Much of this site is charged helix surface, with acidic and basic side chains interleaved around a few small apolar patches. A binder has to cover those patches without burying a charge unpaired or setting like against like. The target is a bacterial protein of the enoyl-CoA hydratase/isomerase family, and the binder is a nanobody. All structures and effects on binding described here are computed, not measured.

Target sequence: MSDDAVIISRKRDIATLRLNRPAKYNALNQDLLDRLHGAAAELAFDDDVRAVVLTGEGKAFCAGGDLKEINEDEPDQPGRAFWRLAGRFHEAVKELRAMAKPTIAAINGPAAGGGFSLALACDLRVMSDAAFLKIGYIANGLSIDGGGSFSLPRLVGMGRAMEIAFLDEKISAERALEIGLVNRVASADELDNVAHELANRLAEMPTGALGRAKRLFNASFQNTLERQLELEREAIAEAGNSDEGREGMNAFLEKREPQYR

Starting nanobody: EVKLVESGGGLVQPGGSLRLSCAASGRTDSISSTGWYRQTPGKQRDLVAGITSTGPAFYGDSVKGRFTISRDNTKNTVYLQMNSLKPEDTAVYYCAALAYDYEFQSYDQYWGQGTQVTVSS

Co-folded model of the target and the binder:
């Protein structure tokens, strides 16, 4: 229906962000990235949304930066075009990583370069067995962006991150699961069902508590133990005063199932 | 830290217009998006509109085509132009902002105090 580069659809309290440049393999240009940032912000603000699924329309998840548009924008100084585009990309990445709701990448097809980095920006990943991941940046003489240099070593360890980035091999769904890049693998026909079943399970959980866990994990890699303990102390005190915390404690004490959704 | 102050609410007849303002102070360069919510007593608050630092705006279904959100970066102020107002638009309107905290790699959400909009004859 829509020709917009990013489409939001909703099924009850689960929203899907769909990249929608299928004829261009969902390559990242300024329009798509601005719309992705706007769509992610809309979902972050929408209290009726409890979980977000990010996926691509068509054969690819995302083929990375739109190098043709970058070259046409600043043919004599392409670094300026990359600077501006990466800035837009990183606003969308920050929104996805920082939103206080679980995000799931449903990797429906190839995810390369910025597309790989974008998949890593989500909290969880479900990958089609027909898809592959490919870092792509260095093989084109370019540099990792989109948060990929942050996420990749934290998921697979520094040594394997160097290997993936330097050798630029395709990573199958089976291999991605084995090394911790993705959480689930599904057949192409079942990908949407598996991703939405996972999102539905997360939507049953207390969304505020999931958001606090996400914030704590995101902060942990740069903190000392003592700083992290103070953040945890603040978060659990806040949780204890929340409607969710009171429901969870009451349900436990009353020997009943809690109601968060 | 970000502080938000709303203004522009009031009483208006059906079909009329109002312009709400949300002035931000403090770490305004960290704001990634600003939005408006509204709430009637006893109901969940509803997202009305929002705008990102990169430009895109978004709207709730019930206000599309009637409301316009905009931003004046020189005044650190976000505006909600509300046209063709209806009695069902009566609510307390709240401004909210998401501001990125680079130290903790998270968004902090900030709220204004709210401003009453009443649409009646």
């Amino acid at each position: 229906m829509s020709d917009d580069a990013v489409i939001i659809s909703r099924k009850r309290d689960i929203a899907t962000l769909r990249l929608n440049r299928p004829a261009k393999y969902n390559a990242l240009n300024q329009d798509l990235l601005d719309r992705l940032h706007g769509a992610a912000a809309e979902l972050a603000f929408d209290d009726d949304v409890r979980a977000v699924v990010l996926t691509g329309e068509g054969k690819a998840f995302c083929a990375g930066g739109d190098l043709k548009e970058i070259n046409e924008d600043e043919p004599d100084q392409p670094g300026r075009a990359f600077w501006r585009l990466a800035g837009r990309f990183h606003e969308a990445v920050k929104e996805l990583r920082a939103m206080a709701k679980p995000t799931i990448a449903a990797i429906n097809g190839p995810a390369a370069g910025g597309g790989f980095s974008l998949a890593l920006a989500c909290d969880l990943r479900v990958m089609s067995d027909a898809a592959f991941l490919k870092i792509g940046y260095i093989a084109n003489g370019l540099s990792i962006d989109g948060g990929g240099s942050f996420s990749l070593p934290r998921l697979v360890g520094m040594g394997r991150a160097m290997e993936i980035a330097f050798l630029d091999e395709k990573i199958s769904a089976e291999r991605a699961l084995e090394i911790g890049l993705v959480n689930r693998v599904a057949s192409a026909d079942e990908l949407d069902n598996v991703a939405h079943e996972l999102a539905n399970r997360l939507a049953e959980m207390p969304t505020g508590a999931l958001g606090r866990a996400k914030r704590l994990f995101n902060a942990s890699f740069q903190n000392t133990l003592e700083r992290q303990l103070e953040l945890e102390r603040e978060a659990i005190a806040e949780a204890g005063n929340s409607d969710e915390g009171r429901e969870g404690m009451n349900a436990f004490l009353e020997k009943r199932e809690p109601q968060y959704r | 830290e970000v502080k938000l102050v709303e203004s522009g609410g009031g009483l208006v007849q059906p079909g009329g217009s109002l312009r709400l303002s949300c002035a931000a102070s403090g770490r305004t360069d960290s704001i990634s998006s600003t939005g408006w919510y509204r709430q009637t007593p006893g109901k969940q608050r509803d997202l009305v509109a929002g705008i990102t630092s990169t430009g895109p705006a978004f709207y709730g279904d019930s206000v599309k085509g009637r409301f316009t959100i905009s931003r004046d970066n020189t005044k650190n102020t976000v505006y909600l132009q509300m046209n063709s107002l209806k009695p069902e638009d009566t609510a307390v309107y709240y401004c909210a902002a998401l501001a990125y905290d680079y130290e903790f790699q998270s968004y902090d959400q900030y709220w204004g105090q709210g401003t009453q909009v009443t649409v009646s004859s």

Numbering runs sequentially along each chain and follows no antibody scheme. In the starting model, the nanobody's S33, Y37, L47, F58 and L98 gather around target F45. CDR2 lies along the target helix carrying D34 and H37, while CDR3 reaches from target K94 and E95 across to R215, Q222 and L231. Every change is made in the nanobody.

The first variant is S53→N + P56→T, both in CDR2. S53 only grazes target H37 and E91, and P56 rests against target D34. The pair scores far above the start and becomes the best design so far. N53 remains peripheral, while T56 hydrogen-bonds to the backbone of target D34 and lies against G38. The binder's T54 gives up its hydrogen bonds to target H37 and R88. Trading proline's ring for a hydroxyl may seat the loop better on the helix, though neither change is tested alone.

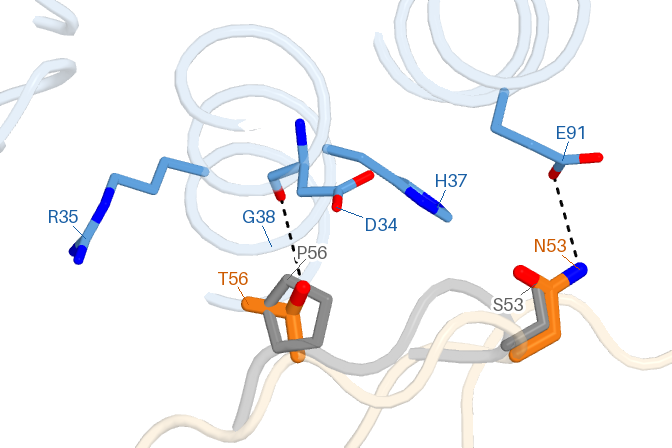
S53→N + P56→T beside target D34, H37, G38 and E91, with old side chains gray, new ones orange and target residues blue. In every panel, a dashed line is a polar contact in that particular model; the text counts only contacts that most of the models share.

S33→D + T56→K puts charges at a CDR1 position touching target F45 and at the threonine bonded to target D34. The variant ranks far worse than the best design so far, and the model cannot place it reliably. A carboxylate beside a phenyl ring could be costly, as could losing the threonine's short hydrogen bond.

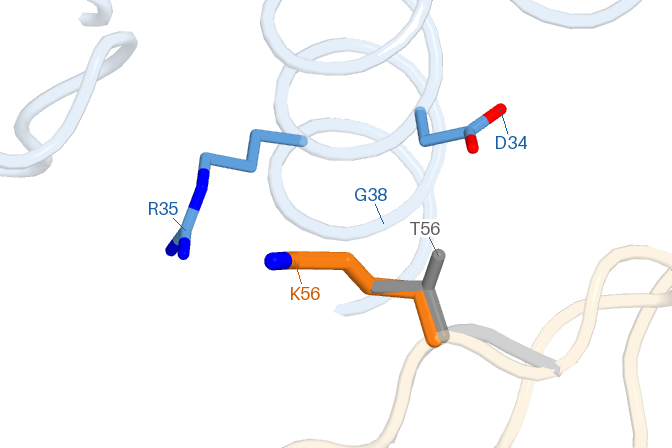
T56→K near target D34, R35 and G38, with the variant superposed on the earlier design's pose.

In CDR1, S32→H enlarges a serine that just brushes target H37 and E95. It scores below the best design so far. H32 hydrogen-bonds to target E91 and leans on K94, but CDR3 loses contacts, including the salt bridge from its E103 to target R227. The larger ring may shift the binder, gaining locally at the expense of the far side of the interface.

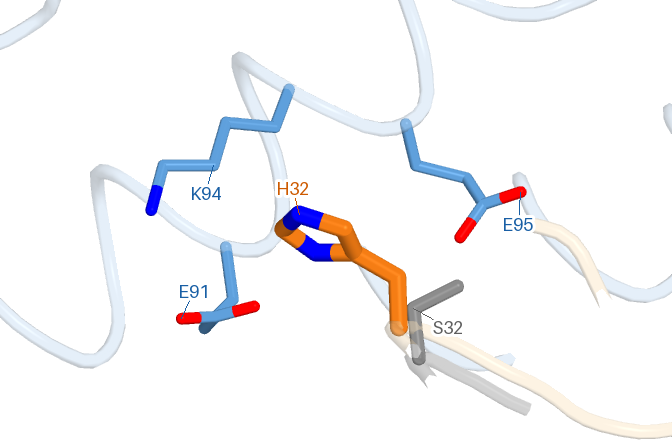
S32→H with target E91, K94 and E95.

Y107→F removes the hydroxyl from a CDR3 ring lying across target K94, E95 and A98. The ranking hardly moves, and tyrosine stays. F107 still covers target E95 and A98, and the binder's S32 and Y102 pick up hydrogen bonds, so the hydroxyl appears dispensable.

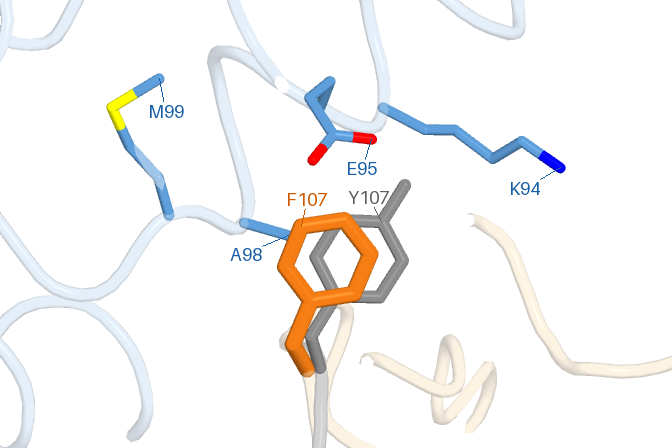
Y107→F against target K94, E95 and A98.

Y102→P + F104→Y alters two more CDR3 aromatics. Y102 hydrogen-bonds through its backbone to target Q222, and F104 sits on target R215 and L231. This variant ranks better, and both changes are carried forward. P102 makes no lasting contact and Y104 touches the same residues as before, so the contacts do not explain the gain. Proline might stiffen the loop in a useful shape, but that is conjecture.

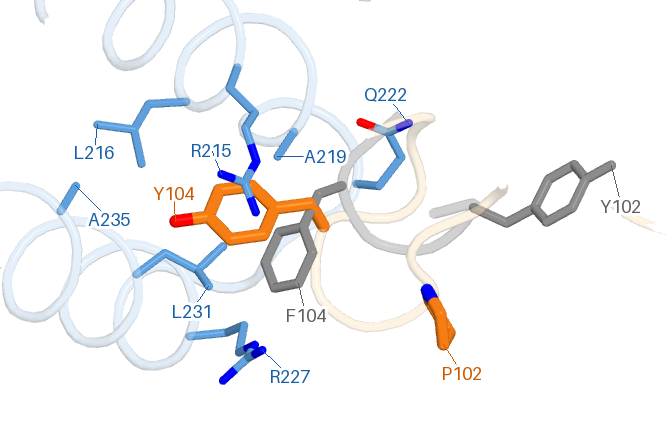
Y102→P + F104→Y near target R215, Q222, R227 and L231.

S106→R replaces a CDR3 serine in light contact with target R215. The result ranks worse than the best design so far. R106 lies against that arginine, and the binder's Y104 loses its own contact with it. Repulsion between the neighbouring positive charges is the likely cost.

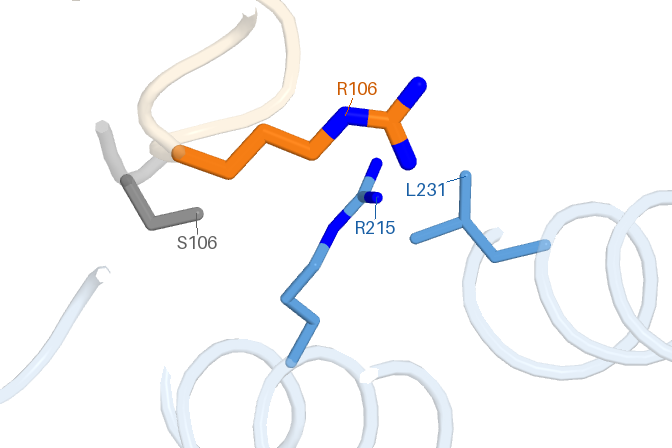
S106→R with target R215 and L231.

S33→R + E103→Y changes the serine beside target F45 and a CDR3 glutamate that pairs with target R227 and touches L231. It scores far below the best design so far. The new contacts look attractive: R33 forms a salt bridge with target E95, and Y103 hydrogen-bonds to target Q222, N223 and R227. However, the ion pair at 103 is gone, along with the bond from binder Y37 to the target F45 backbone and the bridge from binder D108 to target R215. These losses may outweigh the additions.

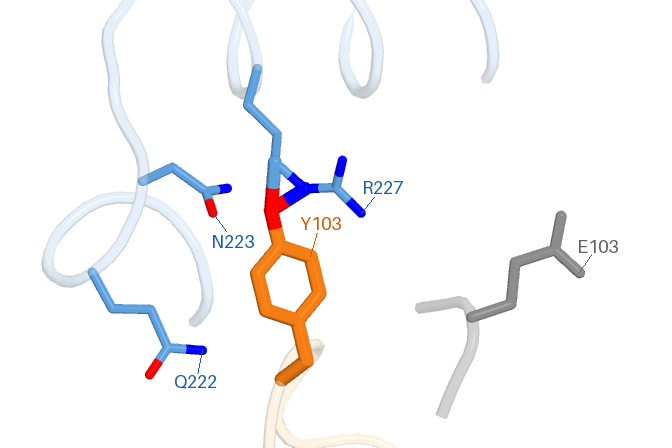
E103→Y near target Q222, N223 and R227, with the old binder superposed on the new pose.

Back in CDR2, T52→N + F58→A replaces a threonine resting on target H37 and a ring spanning target A41, E42 and F45. The variant ranks far worse and has no dependable binding geometry. Alanine cannot cover the surface that phenylalanine does, which is a plausible cause, although the more polar residue at 52 may contribute.

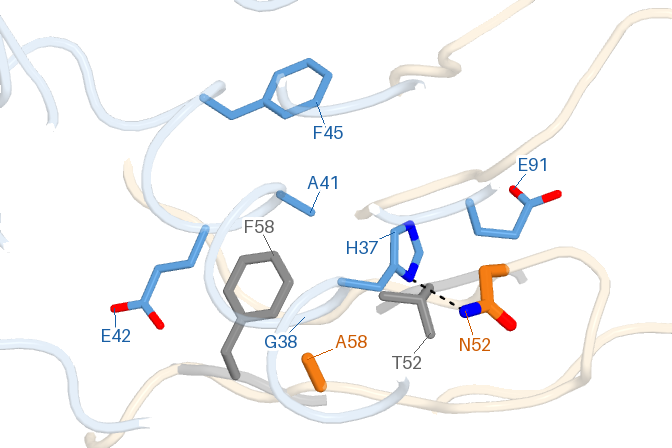
T52→N + F58→A with target H37, A41, E42 and F45.

G35→L + Y107→I adds a side chain to a CDR1 glycine that scarcely reaches target F45, and swaps out the ring on target K94 and A98. This pair scores far below the best design so far. L35 does meet target F45, while I107 keeps only target A98. Leucine may crowd an already occupied space, or the branched isoleucine may be a poor substitute for a flat ring.

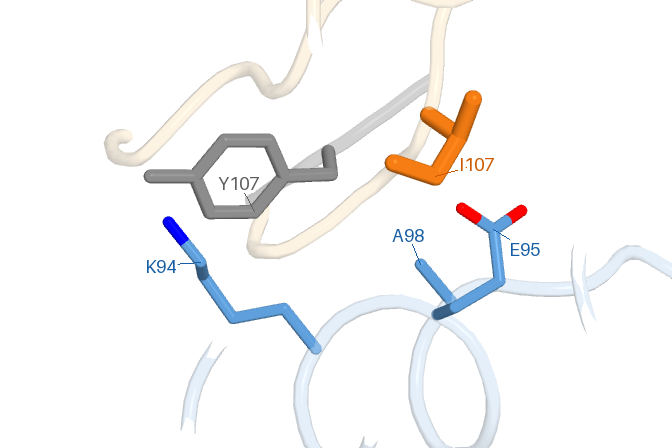
Y107→I beside target K94, E95 and A98.

Y104→H puts a smaller, more polar ring where tyrosine contacts target R215 and L231. The two rank about level, so Y104 is kept. H104 retains only target L231, which suggests that this position's contact with target R215 matters little.

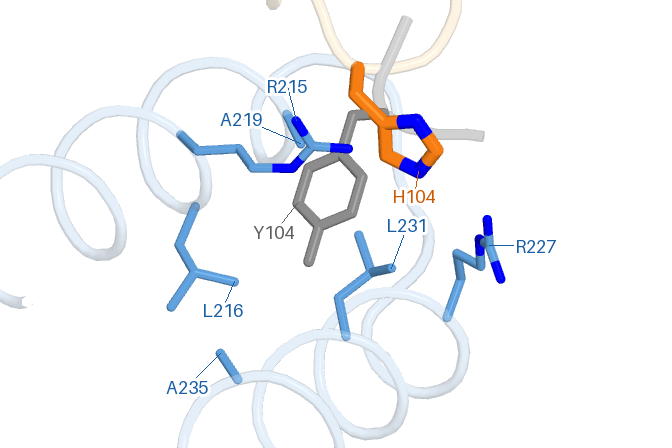
Y104→H among target R215, A219, R227 and L231.

T52→K + Y107→I combines a lysine at the position touching target H37 with the same replacement of the ring on target K94 and A98. It ranks far worse, with a placement too uncertain to read contacts from. Lysine may be too long for the threonine's place. Both variants containing I107 fare badly, but each carries a second change that could be responsible.

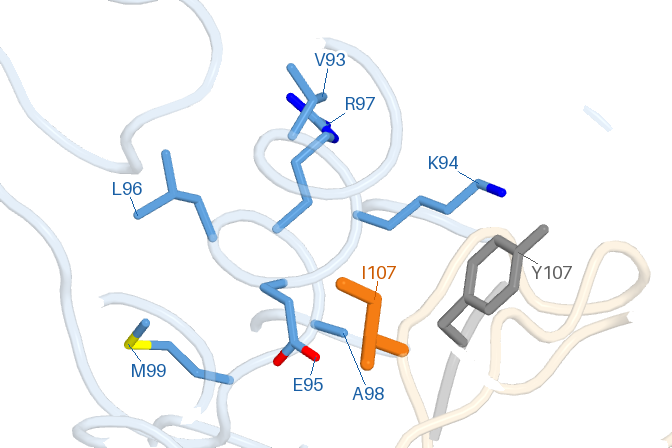
Y107→I near target K94, E95 and A98, with the variant overlaid on the earlier design's pose.

In T52→L + L98→K, the threonine against target H37 becomes leucine, and a CDR3 leucine at the fringe of target F45 and E95 becomes lysine. The variant scores far below the best design so far, and the model finds no convincing complex. Every replacement of T52 has now ended this way, hinting that its small, branched side chain matters, though none is tested singly.

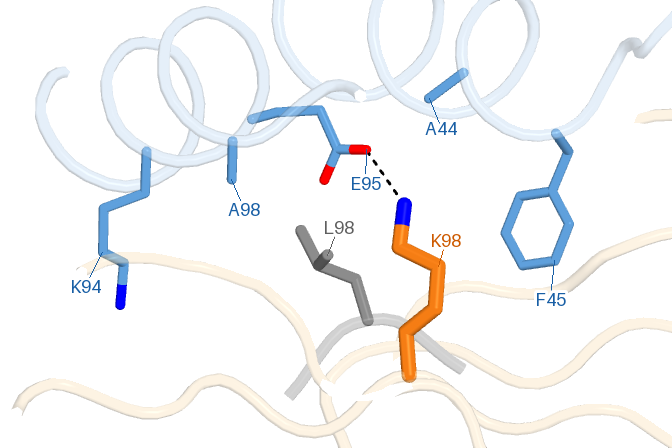
L98→K with target A44, F45, E95 and A98.

Y104→F + Y107→F strips the hydroxyls from the ring on target R215 and L231 and the ring on target K94 and A98. The ranking is essentially unchanged, and both tyrosines remain. F104 adds target A219 to its contacts, and F107 lies on target E95 and A98. Both positions seem to work mainly through their rings.

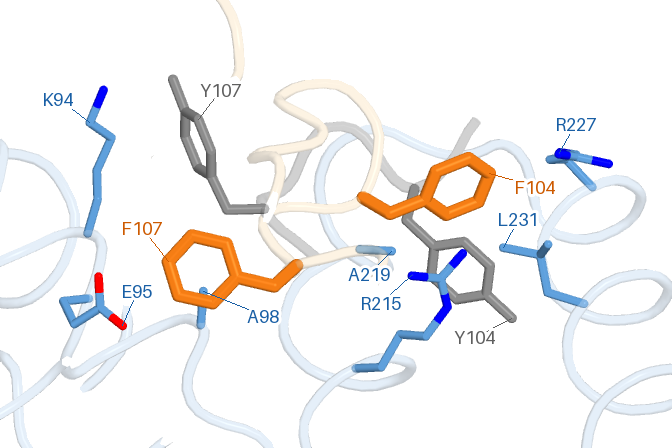
Y104→F + Y107→F with target E95, A98, R215, A219 and L231.

L98→R changes only the leucine that skims target F45 and E95. It scores above the best design so far and takes its place. R98 packs against target A44 and F45 and forms a salt bridge with E95, while binder Y104 and D108 lose their contacts with target R215. Arginine probably suits this mixed spot because its long chain can lie along the apolar patch while its charged tip reaches the acid. Positive charge at 98 is therefore unlikely, by itself, to explain the earlier lysine variant.

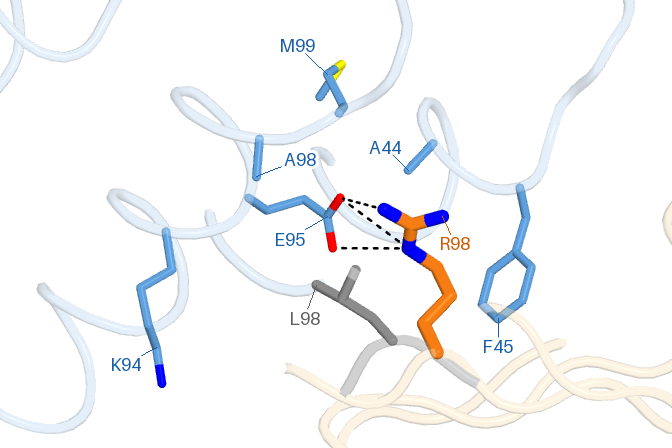
L98→R beside target A44, F45 and E95.

Q105→L + Y107→F replaces a CDR3 glutamine loosely touching target R97, A98, F150, N218 and Q222, together with the tyrosine over target K94, E95 and A98. The variant ranks about even with the best design so far and is not adopted. L105 settles against target F150, N218 and Q222, and F107 keeps the tyrosine's contacts. Binder R45 also gains a salt bridge to target D47. Why these added contacts bring no advantage is unclear.

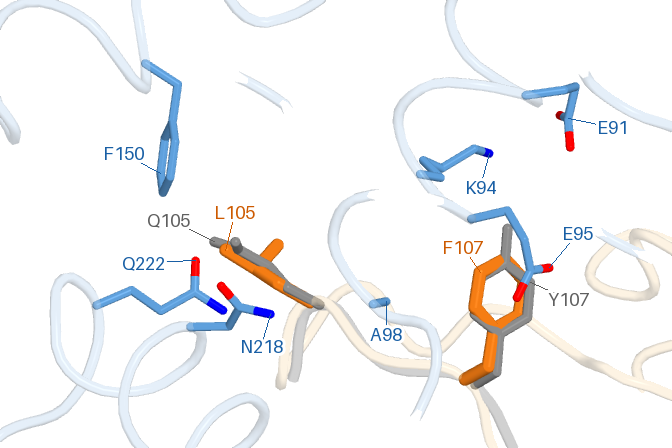
Q105→L + Y107→F with target K94, E95, A98, F150, N218 and Q222.

The best design overall carries S53→N + P56→T + L98→R + Y102→P + F104→Y. It ranks far better than the start, and its interface is predicted with confidence.

Final nanobody: EVKLVESGGGLVQPGGSLRLSCAASGRTDSISSTGWYRQTPGKQRDLVAGITNTGTAFYGDSVKGRFTISRDNTKNTVYLQMNSLKPEDTAVYYCAARAYDPEYQSYDQYWGQGTQVTVSS

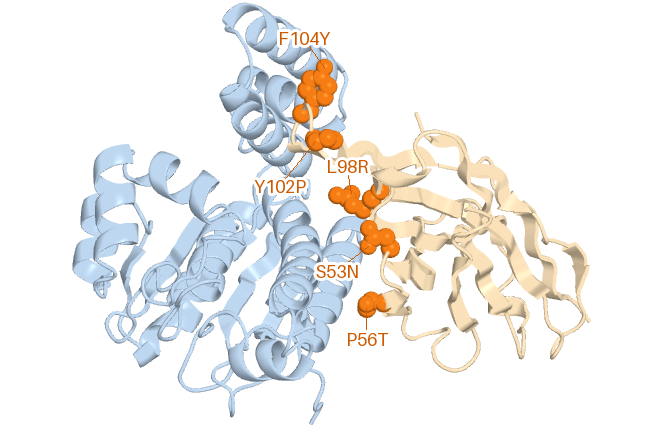
The final complex, with the target pale blue, the binder pale orange and side chains that differ from the start as orange spheres.

The predictions favor a binder that surrounds target F45 and answers the charges nearby. In the final model, the binder's S33, Y37, L47, F58, R98 and Q109 all touch that residue, with Y37 bonded to its backbone. Arginine at 98, which also pairs with target E95, is the one gain traced to a single change. Along the target helix from D34 to E42, the favored CDR2 has threonine at 52, an aromatic at 58, and N53 together with T56. In CDR3, the favored arrangement has P102 together with Y104, a glutamate at 103 facing target R227, a small neutral residue at 106, and rings at 104 and 107 over target L231 and A98 respectively. Neither ring seems to need a hydroxyl, and position 105 accepts glutamine or leucine.

The predictions disfavor arginine at 106, next to target R215, and histidine at 32. On the weaker evidence of paired changes, they also argue against a charge at 33, bulk at 35, replacing T52 or E103, lysine at 56, and removing the ring at 58 or 107.